Edits to a minibinder against a PRELI/MSF1 domain-containing protein

The target was a PRELI/MSF1 domain-containing protein from Mycosphaerellaceae.

Target sequence: MKFFSSEHQFDYSWEEVSTNNWRKYSQWNDQAEHVLGVDTLSRSIHPETGILRTERLITCHQTAPQWVKRFLGAGDTSYVYEVSYVDPRAKKVTMCSQNMTFSELLSVQETCVYRPGKTQGKTTFEQHAKIIALCGGWQKIKNSIEEFSVERFKANAAKGREGFERVLAISREVFAEERKKRVMAA

Starting binder sequence: MELPKPKGITFRVSFPDDEDFELPIPFDEDETEEEREEIVKIVLLLLFAAFFANGNFNKDFTISFSQ

In silico complex, binder last:
């Protein structure tokens, strides 16, 4: 198995980040064009802790040559299962995802954690992935496939951060417009 | 004329907007030609599964291989 870990800081408050996390697959995110649909499977609030738990199914468009799709017996879509936890008391958002498409061949498990940064108005983002290739009797290719998958995960993670930065920037502009309208109406 | 036996196969994944990725797979001395063909099929399967499993953003890529 192979692991990926990274840390990033957003120059946005945890309140801004936690509020906008639901928009990361929206049309505000110019890096999420491959996302065809997001379905909420369940949502509940733990009565004692107040933690919001949400399960989502994410449907993605995947580009591959037609001969590849025919060889794999695959369509043009893939599915990712996501569970998220928003803990307003601890100021923590945790997002866990797992590929559903081809999970019998390759497992990609991701955990993202958003917490307040060391300074006010900032948010720390931690990202962890665990990648396991299920190669049957061909163990010699396992490390190579896992390494390739880690490199692709790293590249996609950078695009994911860029897209969420865009969501946060748009949100801040929208809130600034709303404040101006309220002041003018007063 | 006797040609050198290949020591392995290298898969190259090419992207229009990113660096190429090379994946060298050595052949073991005790592998049959049929086993080597199966390795190629399994590697191709797993490379494409990695794109699907990772939710890759790349619209275009090509896979080629050489010995």
């Amino acid at each position: 198995m192979k692991f990926f870990s990274s840390e990033h800081q957003f120059d946005y408050s945890w309140e801004e980040v936690s509020t906008n996390n639901w928009r990361k697959y929206s049309q505000w995110n110019d890096q999420a064009e491959h996302v065809l649909g997001v379905d909420t499977l369940s949502r509940s609030i733990h009565p004692e802790t107040g933690i919001l738990r949400t399960e989502r199914l994410i449907t993605c468009h995947q580009t591959a040559p037609q001969w590849v799709k025919r060889f794999l017996g695959a369509g043009d879509t893939s599915y990712v299962y996501e569970v998220s936890y928003v803990d307003p008391r601890a100021k923590k958002v945790t997002m866990c995802s797992q590929n559903m498409t081809f999970s019998e061949l390759l497992s990609v498990q991701e955990t993202c954690v958003y917490r307040p940064g060391k300074t006010q108005g900032k948010t720390t983002f931690e990202q962890h992935a665990k990648i396991i290739a299920l190669c049957g009797g061909w163990q010699k290719i396992k490390n190579s496939i896992e390494e390739f998958s880690v490199e692709r995960f790293k590249a996609n993670a950078a695009k994911g951060r860029e897209g969420f930065e865009r969501v946060l920037a748009i949100s801040r502009e929208v809130f600034a417009e709303e404040r101006k309208k309220r002041v003018m109406a007063a | 004329m006797e040609l050198p036996k290949p020591k392995g196969i290298t898969f190259r994944v090419s992207f229009p907007d990113d660096e190429d990725f090379e994946l060298p797979i050595p052949f073991d001395e005790d592998e049959t030609e049929e086993e080597r063909e199966e390795i190629v099929k399994i590697v191709l399967l797993l490379l494409f599964a990695a794109f699907f499993a990772n939710g890759n953003f790349n619209k275009d890529f090509t896979i080629s291989f050489s010995q």

All structures were predicted, and whether an edit strengthened, weakened or maintained binding was decided by computation rather than measurement.

The first candidate carried F48K, in the binder's helix, where the phenylalanine lay against target V68 and L72. By the model, it was about as likely to bind as the starting design, which remained the baseline. The lysine reached target L72, A74 and F102 and hydrogen-bonded to the backbone of A74 and G75, perhaps offsetting the loss of the ring.

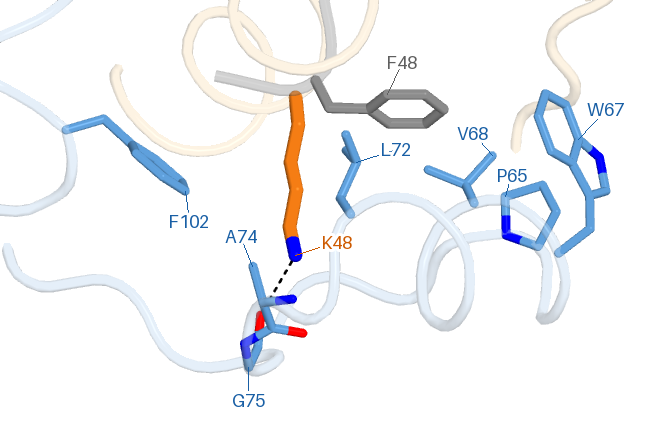
F48K near target V68, L72, A74, G75 and F102, with the old side chain in gray, the new one in orange and target residues in blue. Throughout, dashed lines are the polar contacts of just the one model drawn; the discussion ignores those that don't recur across predictions.

K41S shortened a helix lysine that rested on target F71. The edit was expected neither to help nor to hurt, and was not kept. Serine made no consistent contact with the target, which suggested that the lysine's contact contributed little.

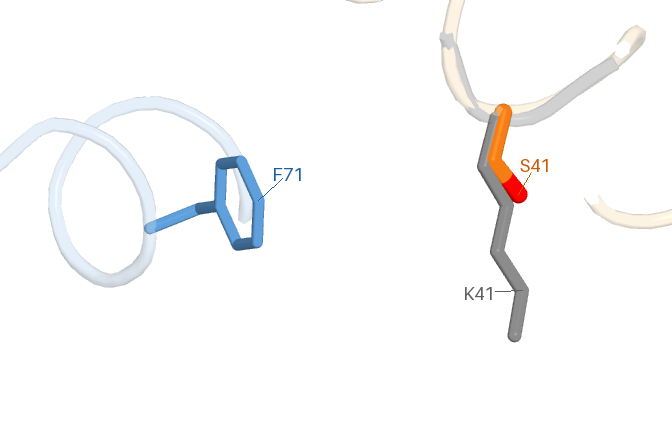
K41S beside target F71.

F52L replaced a helix phenylalanine that touched target Q62, A64 and F102. Predicted binding was essentially unchanged, and the baseline stood. Leucine still met target Q62 and F102 and exchanged A64 for S78, so a smaller nonpolar group apparently sufficed here.

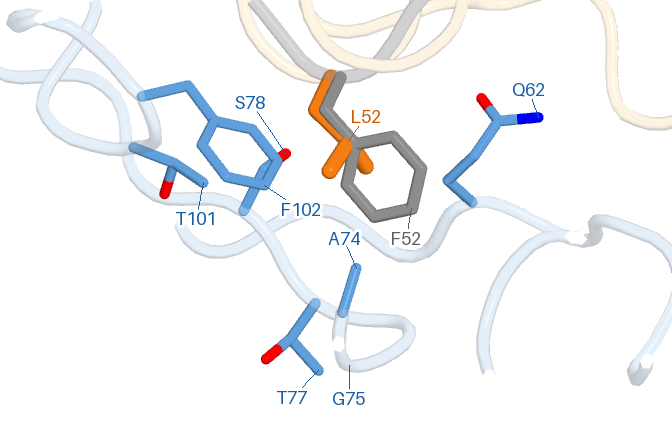
F52L with target Q62, S78 and F102.

N56D altered the loop after the helix, where the binder's asparagine contacted and hydrogen-bonded to target N156. This candidate was more likely to bind, by the model, and became the baseline. Aspartate preserved the hydrogen bond and added a salt bridge to target R152, while binder F57 gained contact with target C60 and Q62. Since the two side chains are nearly the same shape, the new negative charge was the likely source of the gain.

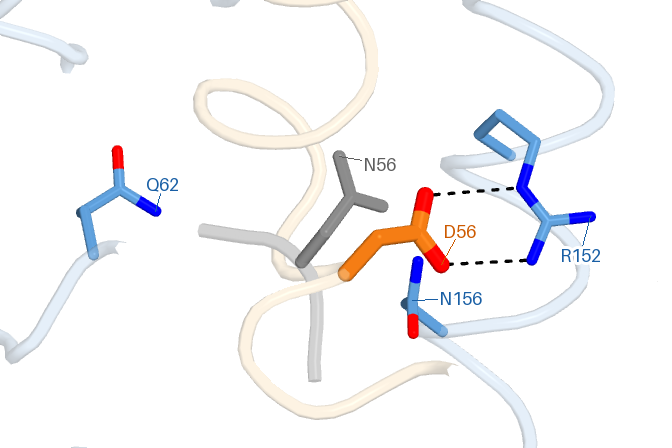
N56D with target Q62, R152 and N156.

In the binder's second strand, F21R exchanged a ring lying against target F148 and E151 for arginine. The model rated the candidate level with the baseline, and the edit was dropped. Arginine maintained both contacts and formed a salt bridge with target E151, but also brought positive charge close to target R152. The attraction and repulsion may have cancelled.

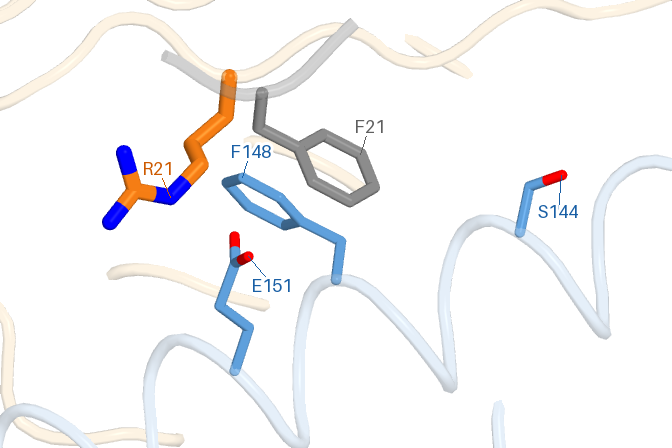
F21R with target S144, F148 and E151.

F52Y/D56Q changed the helix phenylalanine touching target Q62, T63, A64 and F102, together with the loop aspartate bonded to target R152 and N156. The pair was expected to hurt binding and was discarded. Tyrosine stayed against target Q62 and F102 and hydrogen-bonded to the backbone of G75, whereas glutamine only grazed target H34, Q62 and N156. Loss of the salt bridge was a plausible cause, although this candidate could not separate the two edits.

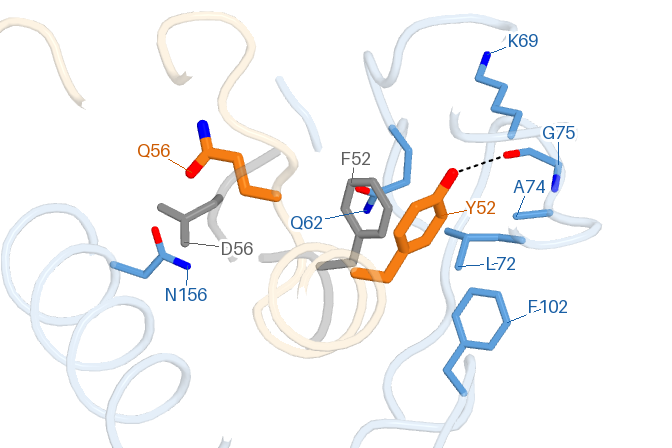
F52Y/D56Q with target Q62, G75, F102 and N156.

F57H put histidine in place of a loop phenylalanine that contacted target H34, C60 and Q62. The predicted likelihood of binding hardly moved, so phenylalanine stayed. Of those target residues, histidine reached only H34, but it formed a hydrogen bond there that may have compensated for the narrower contact.

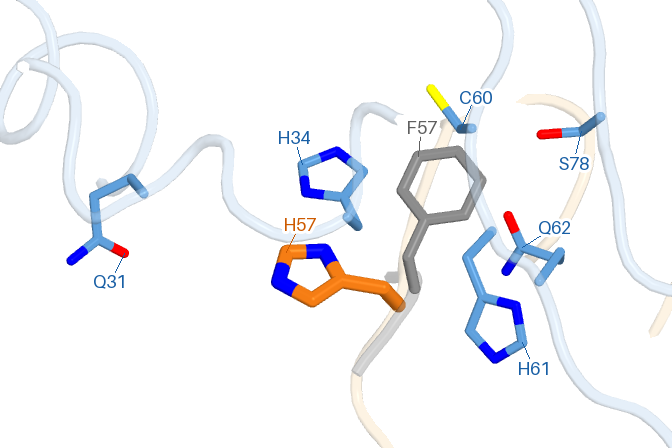
F57H with target H34, C60 and Q62.

At the end of the helix, N54L removed an asparagine that lay against target S149, R152 and F153 and hydrogen-bonded to the backbone of S149. The model found no real difference, and the baseline was retained. Leucine touched the same target residues and also V108, while the binder's backbone hydrogen bond to target N156 survived. Added nonpolar contact seemed to substitute for the side-chain hydrogen bond.

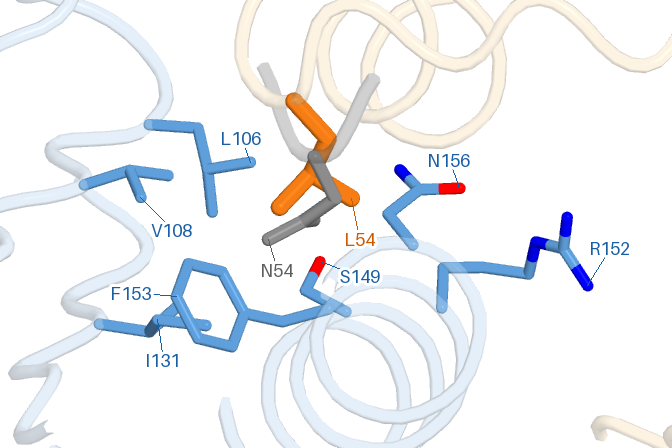
N54L with target V108, S149, R152, F153 and N156.

L47E introduced an acid in the middle of the helix, where leucine sat against target I145 and F148. This candidate was far less likely to bind, by the model, and was rejected. It could not be placed on the target with confidence, so no new contacts could be assigned. Burying a carboxylate against two nonpolar side chains would strip away its water without supplying a partner, which probably explained the result.

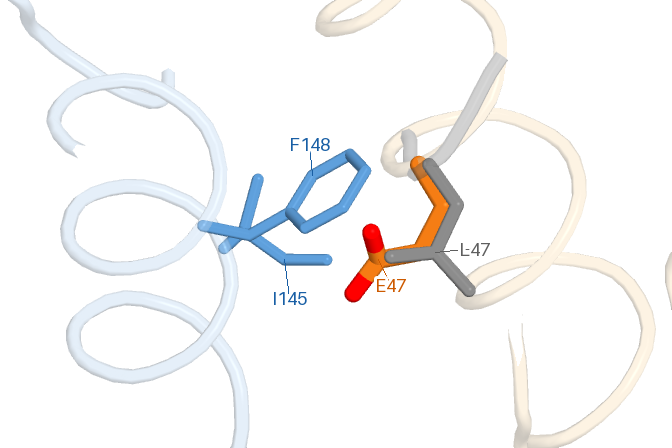
L47E with target I145 and F148.

L45A trimmed a helix leucine that contacted target W67, V68, F71 and L72. Its expected effect on binding was negligible, and it was not carried forward. Alanine only brushed target F71, L72 and L105, while binder K41 gained contact with target F71. The contacts did not clearly explain why so much packing could be spared.

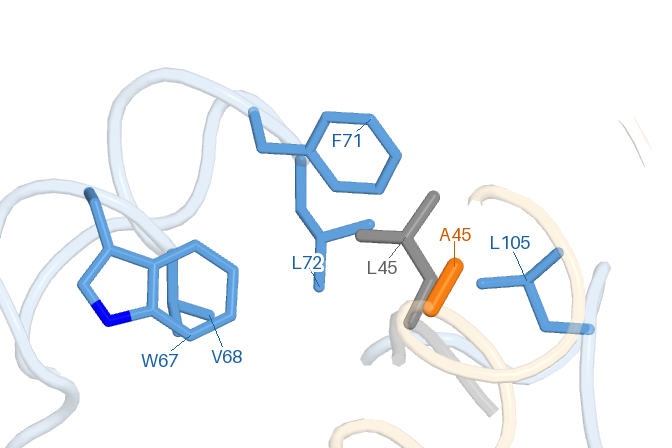
L45A with target W67, V68, F71 and L72.

D56E lengthened the loop aspartate that formed a salt bridge with target R152 and a hydrogen bond with target N156. The edit was expected to help, and this candidate became the baseline. Glutamate preserved the salt bridge and lay along both target residues, though without the hydrogen bond. Binder F51 also gained contact with target R152, while binder D18 lost its salt bridge to it. The extra methylene may have let the acid meet the arginine more comfortably.

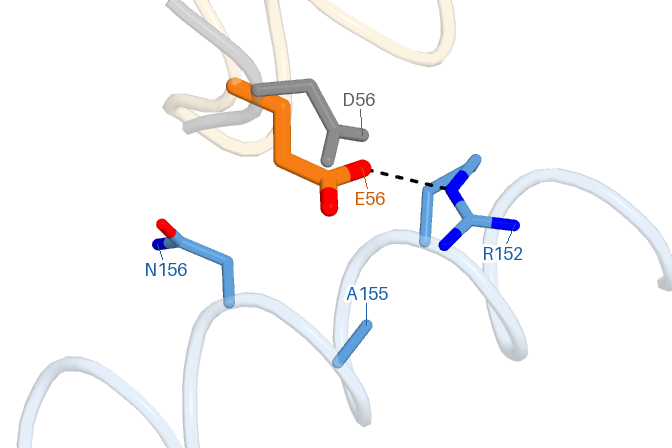
D56E with target R152, A155 and N156.

E56Q converted that glutamate, which touched target R152 and N156 and paired with the arginine, into its neutral amide. By the model, binding became much less likely, and glutamate was retained. Glutamine made only glancing contact with target H34, and binder N54 lost its hydrogen bonds to target S149. Because the side chain barely changed in size, the result pointed to charge as the important property, with the salt bridge perhaps also holding the end of the helix in place.

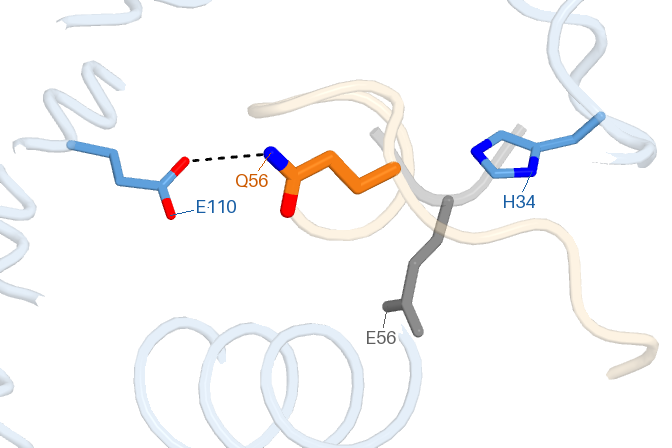
E56Q with target H34 and E110, with the old binder superimposed on the new pose.

D28Y replaced an aspartate in the loop before the helix that only just reached target K140. The candidate was less likely to bind, by the model, and was set aside. Tyrosine lay against target K140, but binder F48, A50 and F51 lost contact with target P65, S149 and R152, respectively. A ring may have been a poorer neighbor for the lysine than an acid, though the distant losses had no evident explanation.

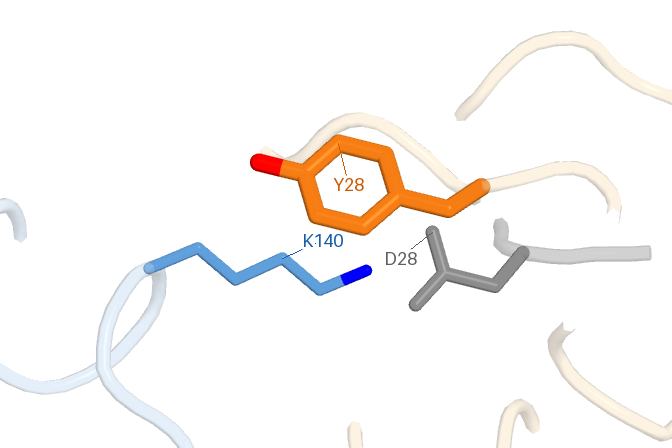
D28Y beside target K140.

V43L enlarged a helix valine that touched target I141. This was expected to hurt binding severely, and the baseline did not change. Leucine contacted both I141 and I145 of the target, yet farther along the helix binder F48, A50 and F51 lost contacts. The larger side chain may have crowded the site and disturbed the seating of the helix.

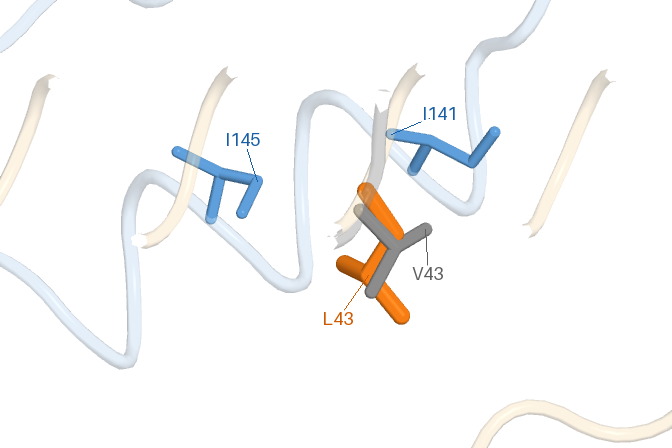
V43L with target I141 and I145.

V43T/F51V combined edits to the valine touching target I141 and the helix phenylalanine touching target F148 and R152. The model judged this candidate more likely to bind, and both edits entered the baseline. Threonine, similar in size to valine, made only light contact with target I141 and I145, while the new valine kept both of the phenylalanine's partners. Binder F15 now reached target F148, and binder D18 regained its salt bridge with target R152. Removing the ring may have made room for these neighbors, but neither edit was tested alone, so neither could be given the credit.

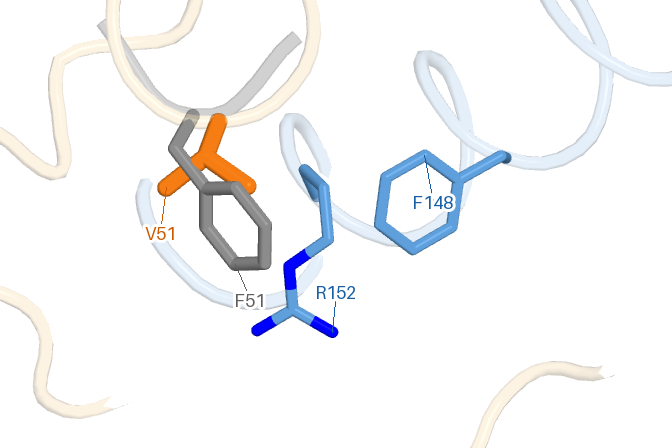
F51V with target F148 and R152.

F21Q placed an amide on the second strand, where phenylalanine rested on target F148. The candidate's predicted chance of binding fell, and the edit was not adopted. Glutamine still touched target F148 and hydrogen-bonded to R152, but binder A50 and V51 lost contact with target S149 and R152, respectively. Since arginine had been tolerated in an earlier baseline, a ring did not appear essential. Glutamine may have offered too little surface, with no salt bridge to compensate.

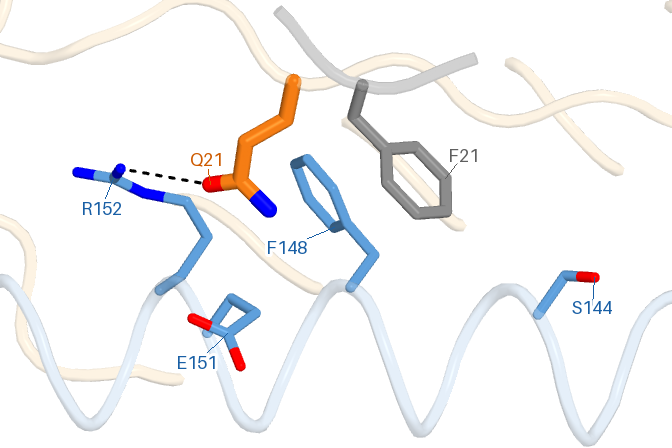
F21Q with target S144, F148, E151 and R152.

E56D shortened the loop glutamate that lay along target R152 and N156 and formed a salt bridge with the former. The change was expected to hurt, so glutamate stayed. Aspartate retained the salt bridge and hydrogen-bonded to target N156, but no longer packed closely with either residue. This agreed with the earlier comparison of the two acids and suggested that reach mattered as well as charge.

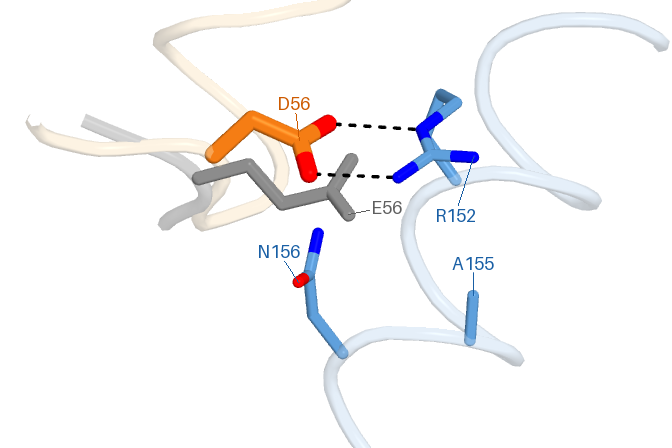
E56D with target R152, A155 and N156.

F15Q replaced a phenylalanine, in the loop after the first strand, that contacted target F148 and R152. By the model this candidate was less likely to bind, and it was not kept. Glutamine hydrogen-bonded to target R152 but lost contact with F148, and binder V51 no longer touched the arginine. One exposed hydrogen bond was probably a poor exchange for a ring that covered both residues.

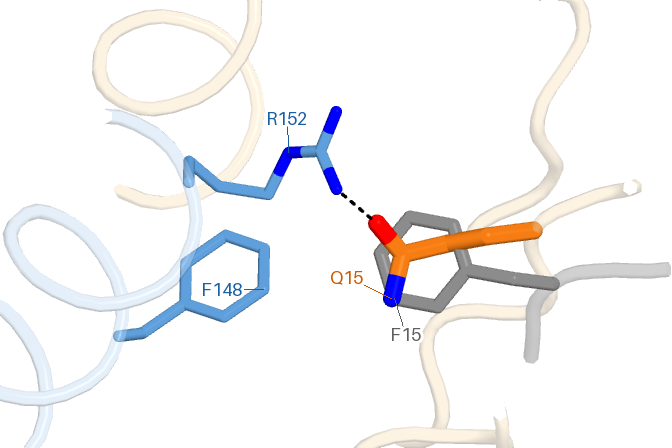
F15Q with target F148 and R152.

The best design overall was the V43T/F51V candidate, which differed from the start by V43T/F51V/N56E. By the model it was far more likely to bind than the starting design, and its interface was predicted with confidence.

Final binder sequence: MELPKPKGITFRVSFPDDEDFELPIPFDEDETEEEREEIVKITLLLLFAAVFANGEFNKDFTISFSQ

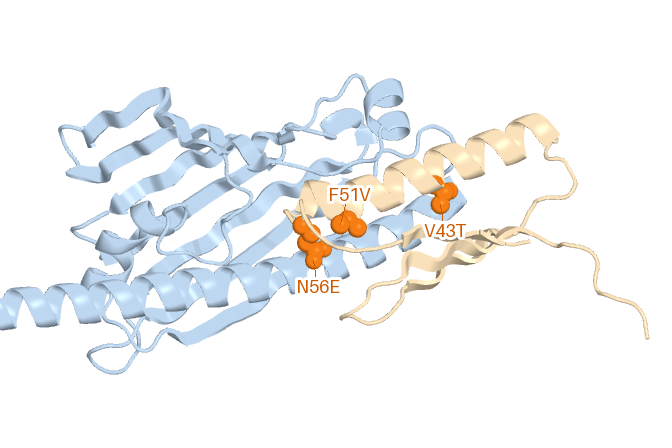
The final complex, with the target in pale blue, the binder in pale orange and side chains that differ from the start as orange spheres.

Taken together, the predictions favored a binder that covered the nonpolar face around target I141, I145 and F148 and placed acids beside the nearby basic residues. The clearest preference was for a negative charge at binder position 56, facing target R152, with glutamate ahead of aspartate and both ahead of the amides. They also favored leucine at binder position 47, against target I145 and F148, and phenylalanine at positions 15 and 21, around target F148. Position 43 appeared to need a small side chain, and threonine there was favored together with valine at position 51. Aspartate was preferred to tyrosine at position 28, and formed a salt bridge with target K140 in the final model.

Binder positions 41, 45, 48, 52, 54 and 57 each tolerated a single substitution without predicted gain or loss. The changes to avoid, according to the predictions, were above all an acid at position 47, leucine at position 43 and loss of the charge at position 56, followed by glutamine in place of either ring beside target F148.